Changing a nanobody against an acyl carrier protein

The target is an acyl carrier protein from unclassified Nitrospirota: MAVRRTAVHRPQQSAVASQVMEALGDYLNKDQRKLGATLSLREDLGLDSLAIIELLYRIEEAFDLSIPDEDLEKLQTVGDVIVYIEHTLGPKTSPAAAKLTKAKKRK

The starting nanobody, numbered sequentially along its chain: QVQLVESGGGLVQAGDSLRLSCAASGRTSSIRAMGWFRQAPGKERERVASIILFSGYTDYADSVKGRFTISRDNAKRTLYLQMNTLKPEDTAVYYCAALTRSRAWYWGQGTQVTVSS

Modelled complex:
């Protein structure tokens, strides 16, 4: 009952989305509840390229992942970042992700 | 870590051009972005131009668009700022800056640019 949290849970917002919004709010010194996935990092949030890259590196640290340079330039909206991280982390049962992890450790 | 050394500043007349250089040394392979900033007396430091090294994306402050060009010579690890059509309001100390993947910022000592009318 109490926590029919899953029943009342907001399906449009994942744990990754919440963490990204928190990191973005901290970086911008803004209330994360005023941020949304459709906002452009450059056009809507007013970030220049230096600020965008610094933000994305903060996100790398927060999620303990590495974003290749070619993928960084594709991330134009808050939603792009969220989807990228979910895709990178979510398939924990993914065979490709498992192989990648083993290859790193074998080295 | 990373050391940055600016050069090329000086005293010029309105309408003149100057080219600033910033030589980077040390662990420069960790640098992911670089930029030029400036600070006039009594004003806050502002970004003039920046470049993302892996994509080549550049940004400029509105006040310098069309007049200033940021570029780099990757082989020599040197960042440049070509400043054309200089105006008295461009007078400031210009700083080179670098941002690494670990979000560490490095700054040069600054070079004075003075534009007289």
């Amino acid at each position: 009952m109490a926590v029919r949290r899953t029943a009342v849970h907001r399906p449009q917002q994942s744990a990754v989305a919440s963490q990204v919004m928190e990191a973005l709010g901290d970086y911008l010194n803004k209330d994360q509840r005023k941020l949304g996935a459709t906002l452009s990092l450059r056009e809507d949030l007013g970030l220049d390229s230096l600020a965008i890259i610094e933000l994305l590196y903060r996100i790398e640290e927060a999620f303990d992942l590495s974003i290749p340079d070619e993928d960084l330039e594709k991330l134009q909206t808050v939603g792009d970042v969220i989807v990228y991280i979910e895709h990178t982390l979510g398939p924990k049962t993914s065979p490709a992700a498992a192989k990648l992890t083993k290859a790193k450790k074998r080295k | 870590q990373v050391q940055l050394v600016e050069s090329g500043g000086g005293l010029v007349q309105a309408g003149d051009s100057l080219r600033l250089s910033c030589a980077a040394s040390g662990r420069t392979s960790s640098i992911r972005a670089m930029g030029w900033f400036r600070q006039a007396p009594g004003k806050e430091r502002e970004r003039v131009a920046s470049i993302i090294l892996f994509s080549g994306y550049t940004d400029y402050a509105d006040s310098v668009k069309g007049r200033f060009t940021i570029s780099r010579d990757n082989a020599k690890r040197t960042l440049y700022l070509q400043m054309n059509t200089l105006k008295p309001e461009d007078t400031a100390v210009y700083y080179c800056a670098a941002l690494t993947r670990s979000r560490a910022w490095y700054w040069g000592q600054g070079t004075q640019v003075t534009v007289s009318s």

All structures and binding effects here are computed, not measured.

Problem: Does p.Arg32Lys/p.Ser50Pro/p.Asp59Tyr leave binding intact?

Solution: No, predicted binding is far worse than for the starting baseline, and no reliable pose emerges. In the baseline, CDR1's Arg32 rests on target Tyr57, while CDR2's Ser50 touches target Leu50 and its Asp59 bonds to target Arg42 and Ser49. Tyrosine removes a charge and proline constrains the backbone; either could contribute.

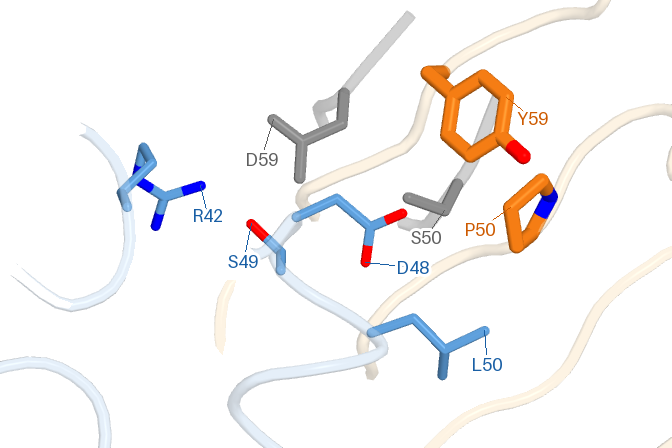
Changes p.Asp59Tyr/p.Ser50Pro near target Arg42, Asp48, Ser49 and Leu50, with old side chains gray, new ones orange and target residues blue. In every panel, a dashed line is a polar contact in that particular model; some don't hold up in repeat predictions, and the text doesn't count them.

Problem: I'm deciding whether to order p.Phe54Met/p.Arg101Glu. Does it bind better or worse than the baseline?

Solution: Much worse, by prediction, and its placement is uncertain. The baseline's Phe54 covers target Ile53, Asp69 and Leu72. Its Arg101, in CDR3, forms salt bridges with target Glu60 and Asp69, which would probably repel a glutamate.

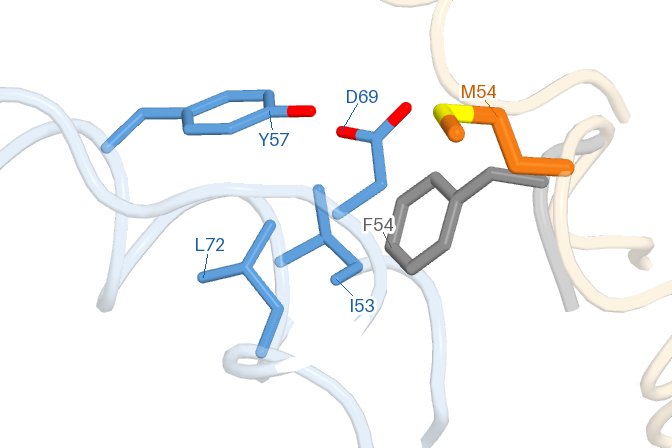
Change p.Phe54Met, overlaid on the baseline pose, near target Ile53, Tyr57, Asp69 and Leu72.

Problem: Could you tell me whether p.Arg32Ala/p.Met34Phe/p.Arg101Ser tends to improve or spoil binding?

Solution: It is predicted to spoil it badly, leaving no dependable pose. Both binder arginines lie against target Tyr57 in the baseline, and short, neutral replacements probably cannot supply their reach or charge. Binder Met34 has no steady target contact to lose.

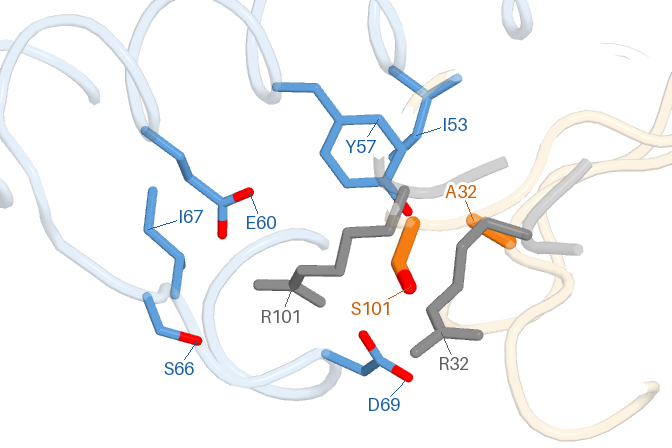
Changes p.Arg101Ser/p.Arg32Ala near target Tyr57, Glu60 and Asp69.

Problem: Is p.Ser50Leu/p.Arg103Tyr likely to harm binding?

Solution: Yes, severe harm is predicted, with no trustworthy pose. The baseline's Arg103, in CDR3, lies along target Glu54, Tyr57 and Arg58 and pairs with Glu61. Tyrosine cannot form that salt bridge, and leucine at binder position 50 may crowd target Leu50.

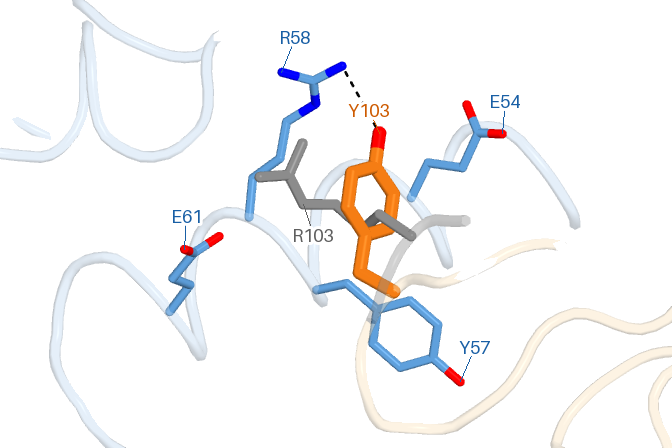
Change p.Arg103Tyr near target Glu54, Tyr57, Arg58 and Glu61.

Problem: Does binding survive p.Asp59His/p.Arg103Trp/p.Trp105Met?

Solution: No, modelled binding falls sharply and the pose is unresolved. The design gives up the charges that pair with target Arg42 and Glu61, plus the ring of binder Trp105, which touches target Leu50 and hydrogen-bonds to Glu54. Their effects cannot be separated.

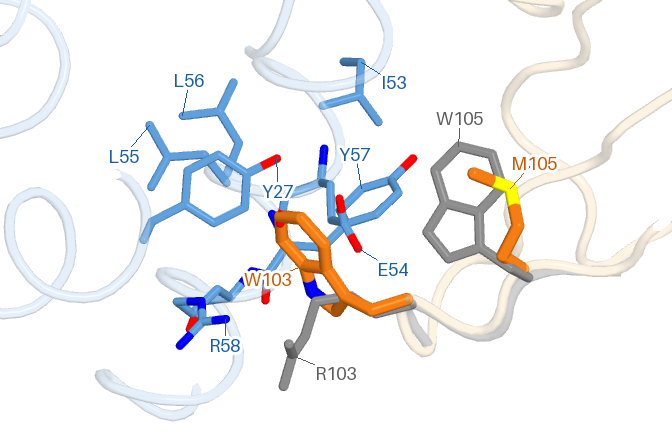
Changes p.Arg103Trp/p.Trp105Met, overlaid on the baseline pose, near target Glu54, Tyr57 and Arg58.

Problem: Would p.Arg32Leu/p.Phe54Arg bind better or worse than the baseline?

Solution: Far worse is the prediction, without a credible placement. Leucine shortens the side chain that meets target Tyr57, while arginine at binder position 54 may sit poorly against the hydrophobic target Ile53 and Leu72.

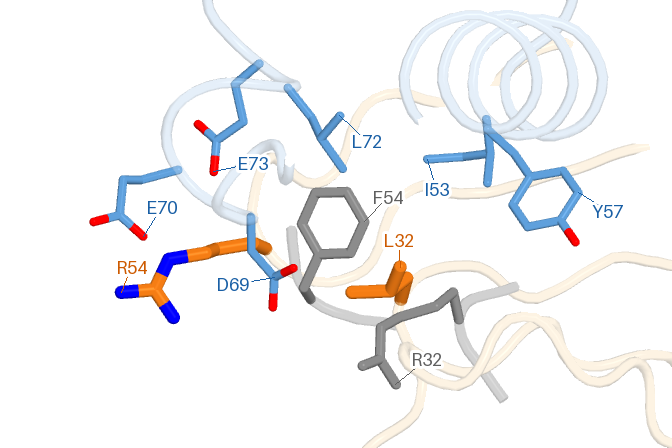
Changes p.Phe54Arg/p.Arg32Leu near target Ile53, Tyr57, Asp69 and Leu72.

Problem: Does p.Arg101Ser/p.Arg103Gln tend to improve or spoil binding?

Solution: It greatly spoils predicted binding, and no pose is convincing. Serine and glutamine can hydrogen-bond, but probably cannot replace CDR3's salt bridges to target Glu60, Glu61 and Asp69.

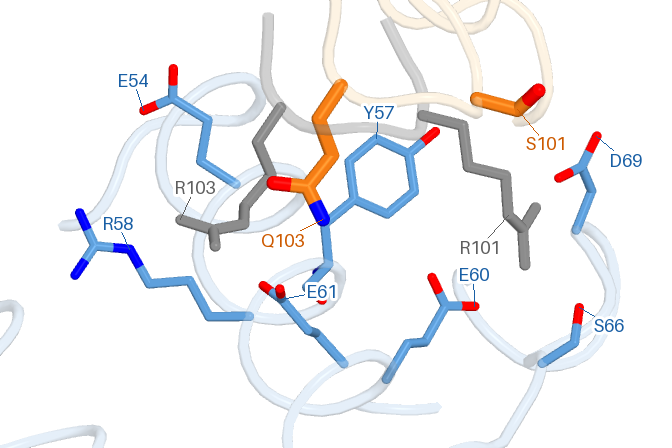
Changes p.Arg103Gln/p.Arg101Ser near target Glu60, Glu61 and Asp69.

Problem: Is p.Ile52Tyr/p.Arg103Leu likely to be harmful?

Solution: No, it is predicted to be about neutral, and the baseline stays. Binder Leu103 keeps arginine's contacts with target Glu54, Tyr57 and Arg58, shedding both the Glu61 salt bridge and the like charge beside Arg58. In CDR2, Tyr52 still touches target Ile53 but trades Ser49 for a hydrogen bond to Asp69. Gains and losses may cancel.

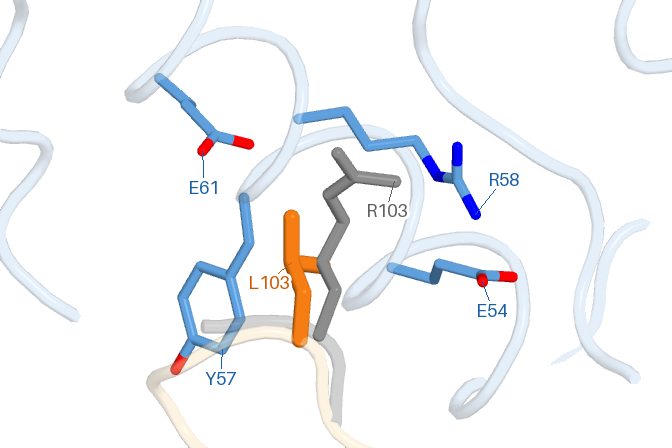
Change p.Arg103Leu near target Glu54, Tyr57, Arg58 and Glu61.

Problem: Does p.Tyr57Ser/p.Thr58Ala leave binding intact?

Solution: Yes, and predicted binding improves, making this the baseline. In CDR2, the binder's Tyr57 only grazes target Ser49, whereas the smaller serine hydrogen-bonds to it. Binder position 58 makes no steady contact either way. Binder Arg32 also gains contacts with target Leu72 and the Ile67 backbone, so a subtle reseating may help, although a few contacts elsewhere disappear.

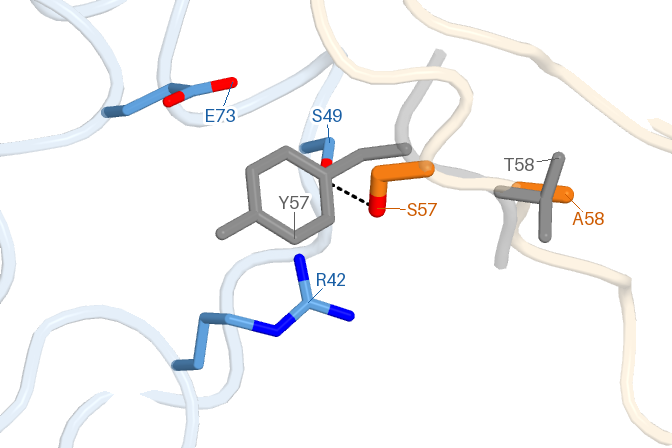
Changes p.Tyr57Ser/p.Thr58Ala near target Arg42, Ser49 and Glu73.

Problem: Before I order p.Arg32Ser/p.Trp105Phe, does it bind better or worse than the baseline?

Solution: Worse; predicted binding drops. Binder Arg32 now touches target Ile53, Tyr57 and Leu72, pairs with Glu60 and Asp69, and hydrogen-bonds to Tyr57 and the Ile67 backbone. Serine keeps only the Tyr57 bond, probably a costly reduction. Binder Phe105 still meets target Leu50 but cannot hydrogen-bond to Glu54.

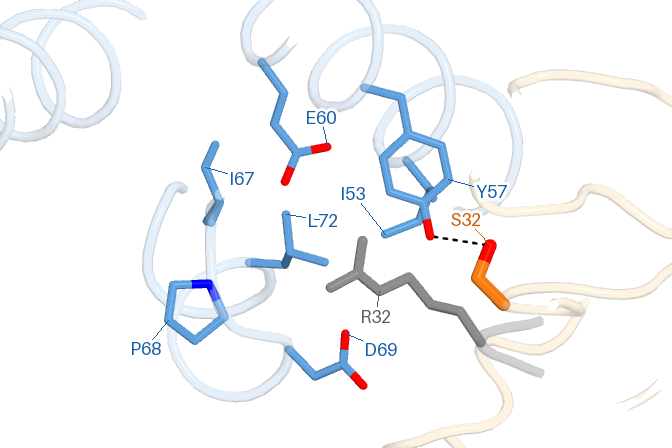
Change p.Arg32Ser near target Tyr57, Glu60, Ile67 and Asp69.

Problem: Please tell me whether p.Arg32Lys/p.Asp59Ala improves or spoils binding.

Solution: It spoils it severely in the prediction. Binder Lys32 retains only target Tyr57 and Asp69, suggesting that charge alone cannot replace arginine's broad, bond-rich tip. Binder Ala59 merely brushes target Asp48, losing the Arg42 salt bridge and the hydrogen bonds to Ser49.

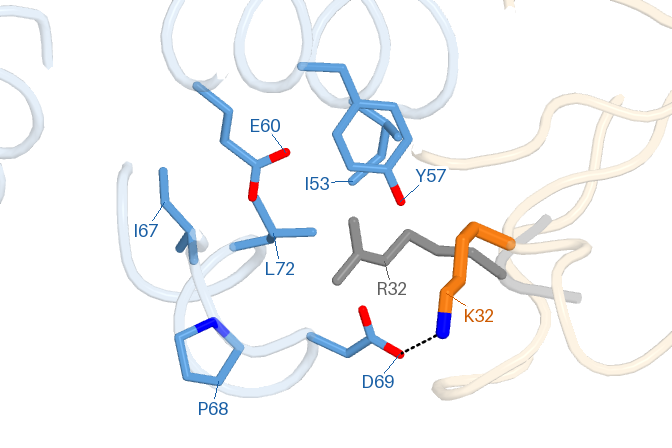
Change p.Arg32Lys near target Tyr57, Glu60, Ile67 and Asp69.

Problem: Is p.Arg32Ser/p.Phe54Tyr likely to harm binding?

Solution: Yes, it is predicted to be harmful. Binder Tyr54 touches target Asp69 and Glu73, just as phenylalanine does in this baseline. Binder Ser32 again keeps only a hydrogen bond to target Tyr57, making the lost arginine the likelier cause.

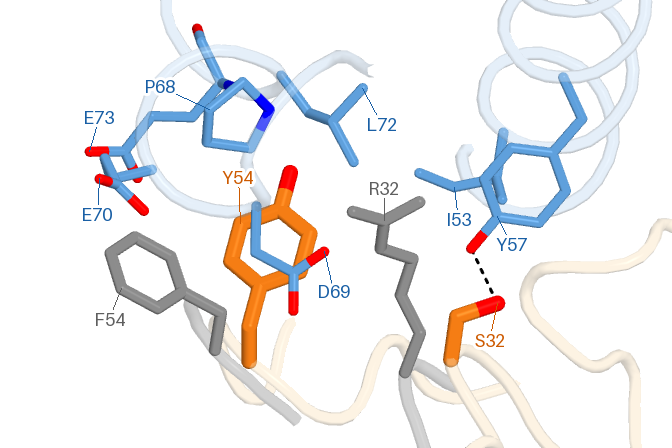
Changes p.Arg32Ser/p.Phe54Tyr near target Tyr57, Asp69, Leu72 and Glu73.

Problem: Does p.Arg32Leu/p.Leu99Ala/p.Trp105Tyr preserve binding?

Solution: No, it impairs predicted binding, and the pose shifts. Binder Leu32 touches target Ile53 and Asp69 but forms no salt bridges. In CDR3, Ala99 meets target Leu50 and Ile53 instead of Tyr57, and Tyr105 lacks tryptophan's hydrogen bond to target Glu54. The new hydrophobic contacts apparently do not repay the polar losses.

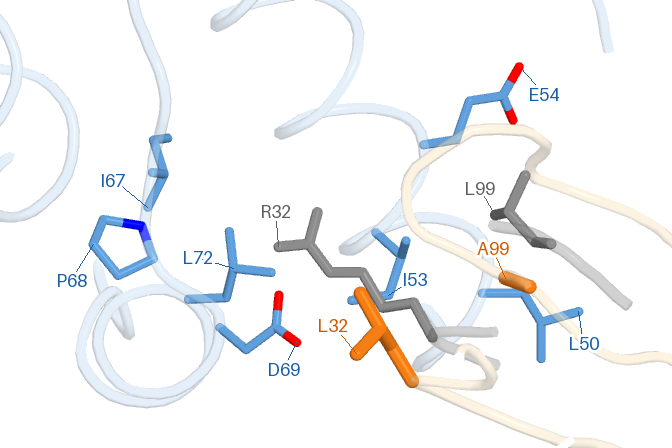
Changes p.Arg32Leu/p.Leu99Ala near target Leu50, Ile53, Asp69 and Leu72.

Problem: Should I expect p.Ser55Gly/p.Arg103Thr to bind better or worse than the baseline?

Solution: Worse, according to the prediction. Binder Thr103 stays against target Tyr57 but loses the salt bridge that arginine makes to Glu60 in this baseline, although binder Arg101 picks one up. Binder position 55 hardly reaches target Glu73 either way, but glycine might loosen CDR2, whose Ser57 loses its hydrogen bond to target Ser49.

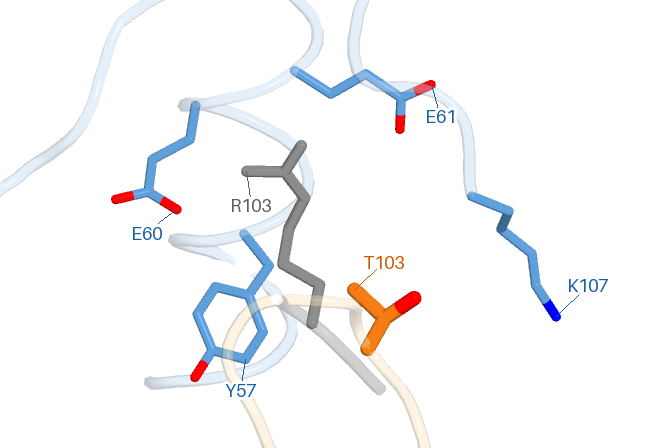
Change p.Arg103Thr near target Tyr57, Glu60 and Glu61.

Problem: Does p.Arg32Lys/p.Ile52Val tend to improve or spoil binding?

Solution: It is expected to spoil it. Binder Val52 preserves isoleucine's contacts with target Ser49 and Ile53, while Lys32 again reaches only target Tyr57 and Asp69. The thinner network at position 32 is the likelier explanation, even though binder Arg101 takes over some bonds.

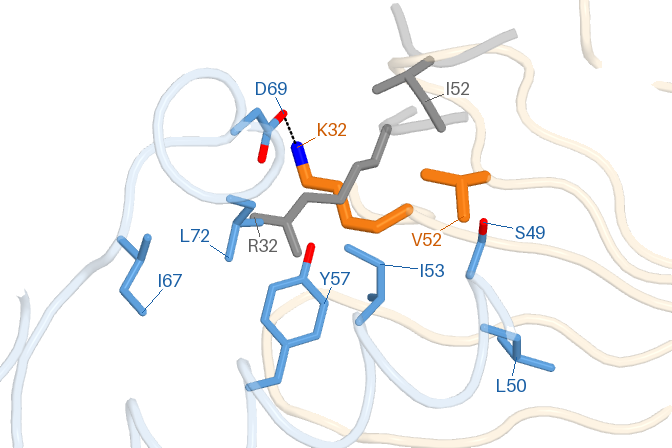
Changes p.Arg32Lys/p.Ile52Val near target Ser49, Ile53, Tyr57 and Asp69.

Problem: Is p.Phe54Ser/p.Trp105Tyr likely to be harmful?

Solution: No, it is predicted to be strongly beneficial and becomes the baseline. Both sites lose contacts: binder Ser54 keeps target Asp69 but not Glu73, and Tyr105 keeps target Leu50 without the Glu54 hydrogen bond. However, binder Ala33 gains target Leu50 and Ile53, and the backbone of binder Ser30 bonds to target Tyr57. Smaller side chains may let CDR1 settle closer, though neither change can be credited alone.

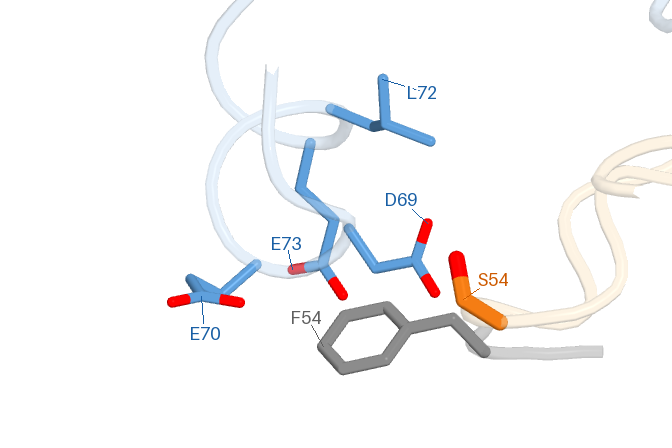
Change p.Phe54Ser near target Asp69, Glu70, Leu72 and Glu73.

Problem: Does p.Ser29Asp/p.Thr100Met/p.Arg103Lys leave binding intact?

Solution: Yes, and predicted binding improves, so the baseline now includes these changes. Binder Lys103 keeps the Glu61 salt bridge and touches target Glu54 and Arg58, but leaves Tyr57 and appears to avoid arginine's charge clash with Arg58. That relief may help. Binder position 29 has no steady contact and position 100 only skims target Tyr57, before and after, so contacts reveal little about their roles.

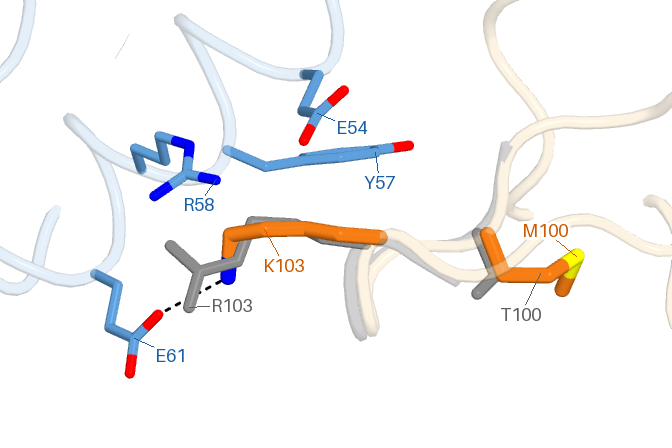
Changes p.Arg103Lys/p.Thr100Met near target Glu54, Tyr57, Arg58 and Glu61.

Problem: I'm considering p.Ser54Ala/p.Ala104Asp. Does it bind better or worse than the baseline?

Solution: Neither; predicted binding is about the same, and the baseline stays. Binder Ala54 touches target Asp69 as serine does, suggesting the hydroxyl is dispensable. Binder Asp104 adds a salt bridge to Lys104 in the target's tail, where alanine has no steady contact, but brings no evident net gain.

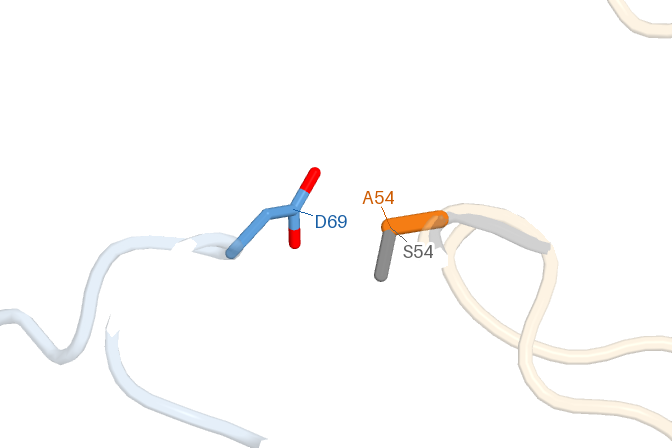
Change p.Ser54Ala beside target Asp69, with the baseline binder overlaid on the new pose.

The best design carries p.Ser29Asp/p.Phe54Ser/p.Tyr57Ser/p.Thr58Ala/p.Thr100Met/p.Arg103Lys/p.Trp105Tyr and is predicted to bind far better than the start, with a confidently modelled interface: QVQLVESGGGLVQAGDSLRLSCAASGRTDSIRAMGWFRQAPGKERERVASIILSSGSADYADSVKGRFTISRDNAKRTLYLQMNTLKPEDTAVYYCAALMRSKAYYWGQGTQVTVSS

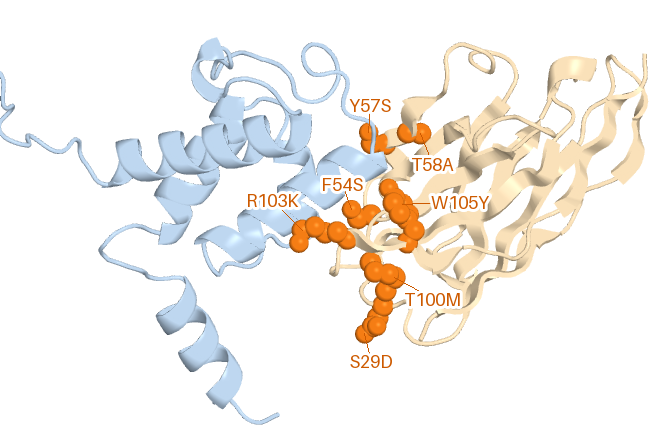
The whole final complex, with the target pale blue, the binder pale orange and side chains that differ from the start as orange spheres.

The predictions favor positive charges facing the target's acidic residues: binder Arg32 against Glu60 and Asp69, Arg101 against Glu60, and Lys103 against Glu61. They also favor binder Asp59 at target Arg42 and Ser49, with the framework's Arg47 pairing with target Asp48. Between these charges, binder Ala33, Phe37, Ile52, Leu99 and Tyr105 cover the target's hydrophobic helix face around Leu50 and Ile53. Small side chains appear to suit binder positions 54 and 57.

The predictions argue against replacing binder Arg32, even with lysine, or Asp59 or Arg101, and against aromatic rings at binder position 103. Every such design fares worse, though each carries other changes too, so no single change is tested alone.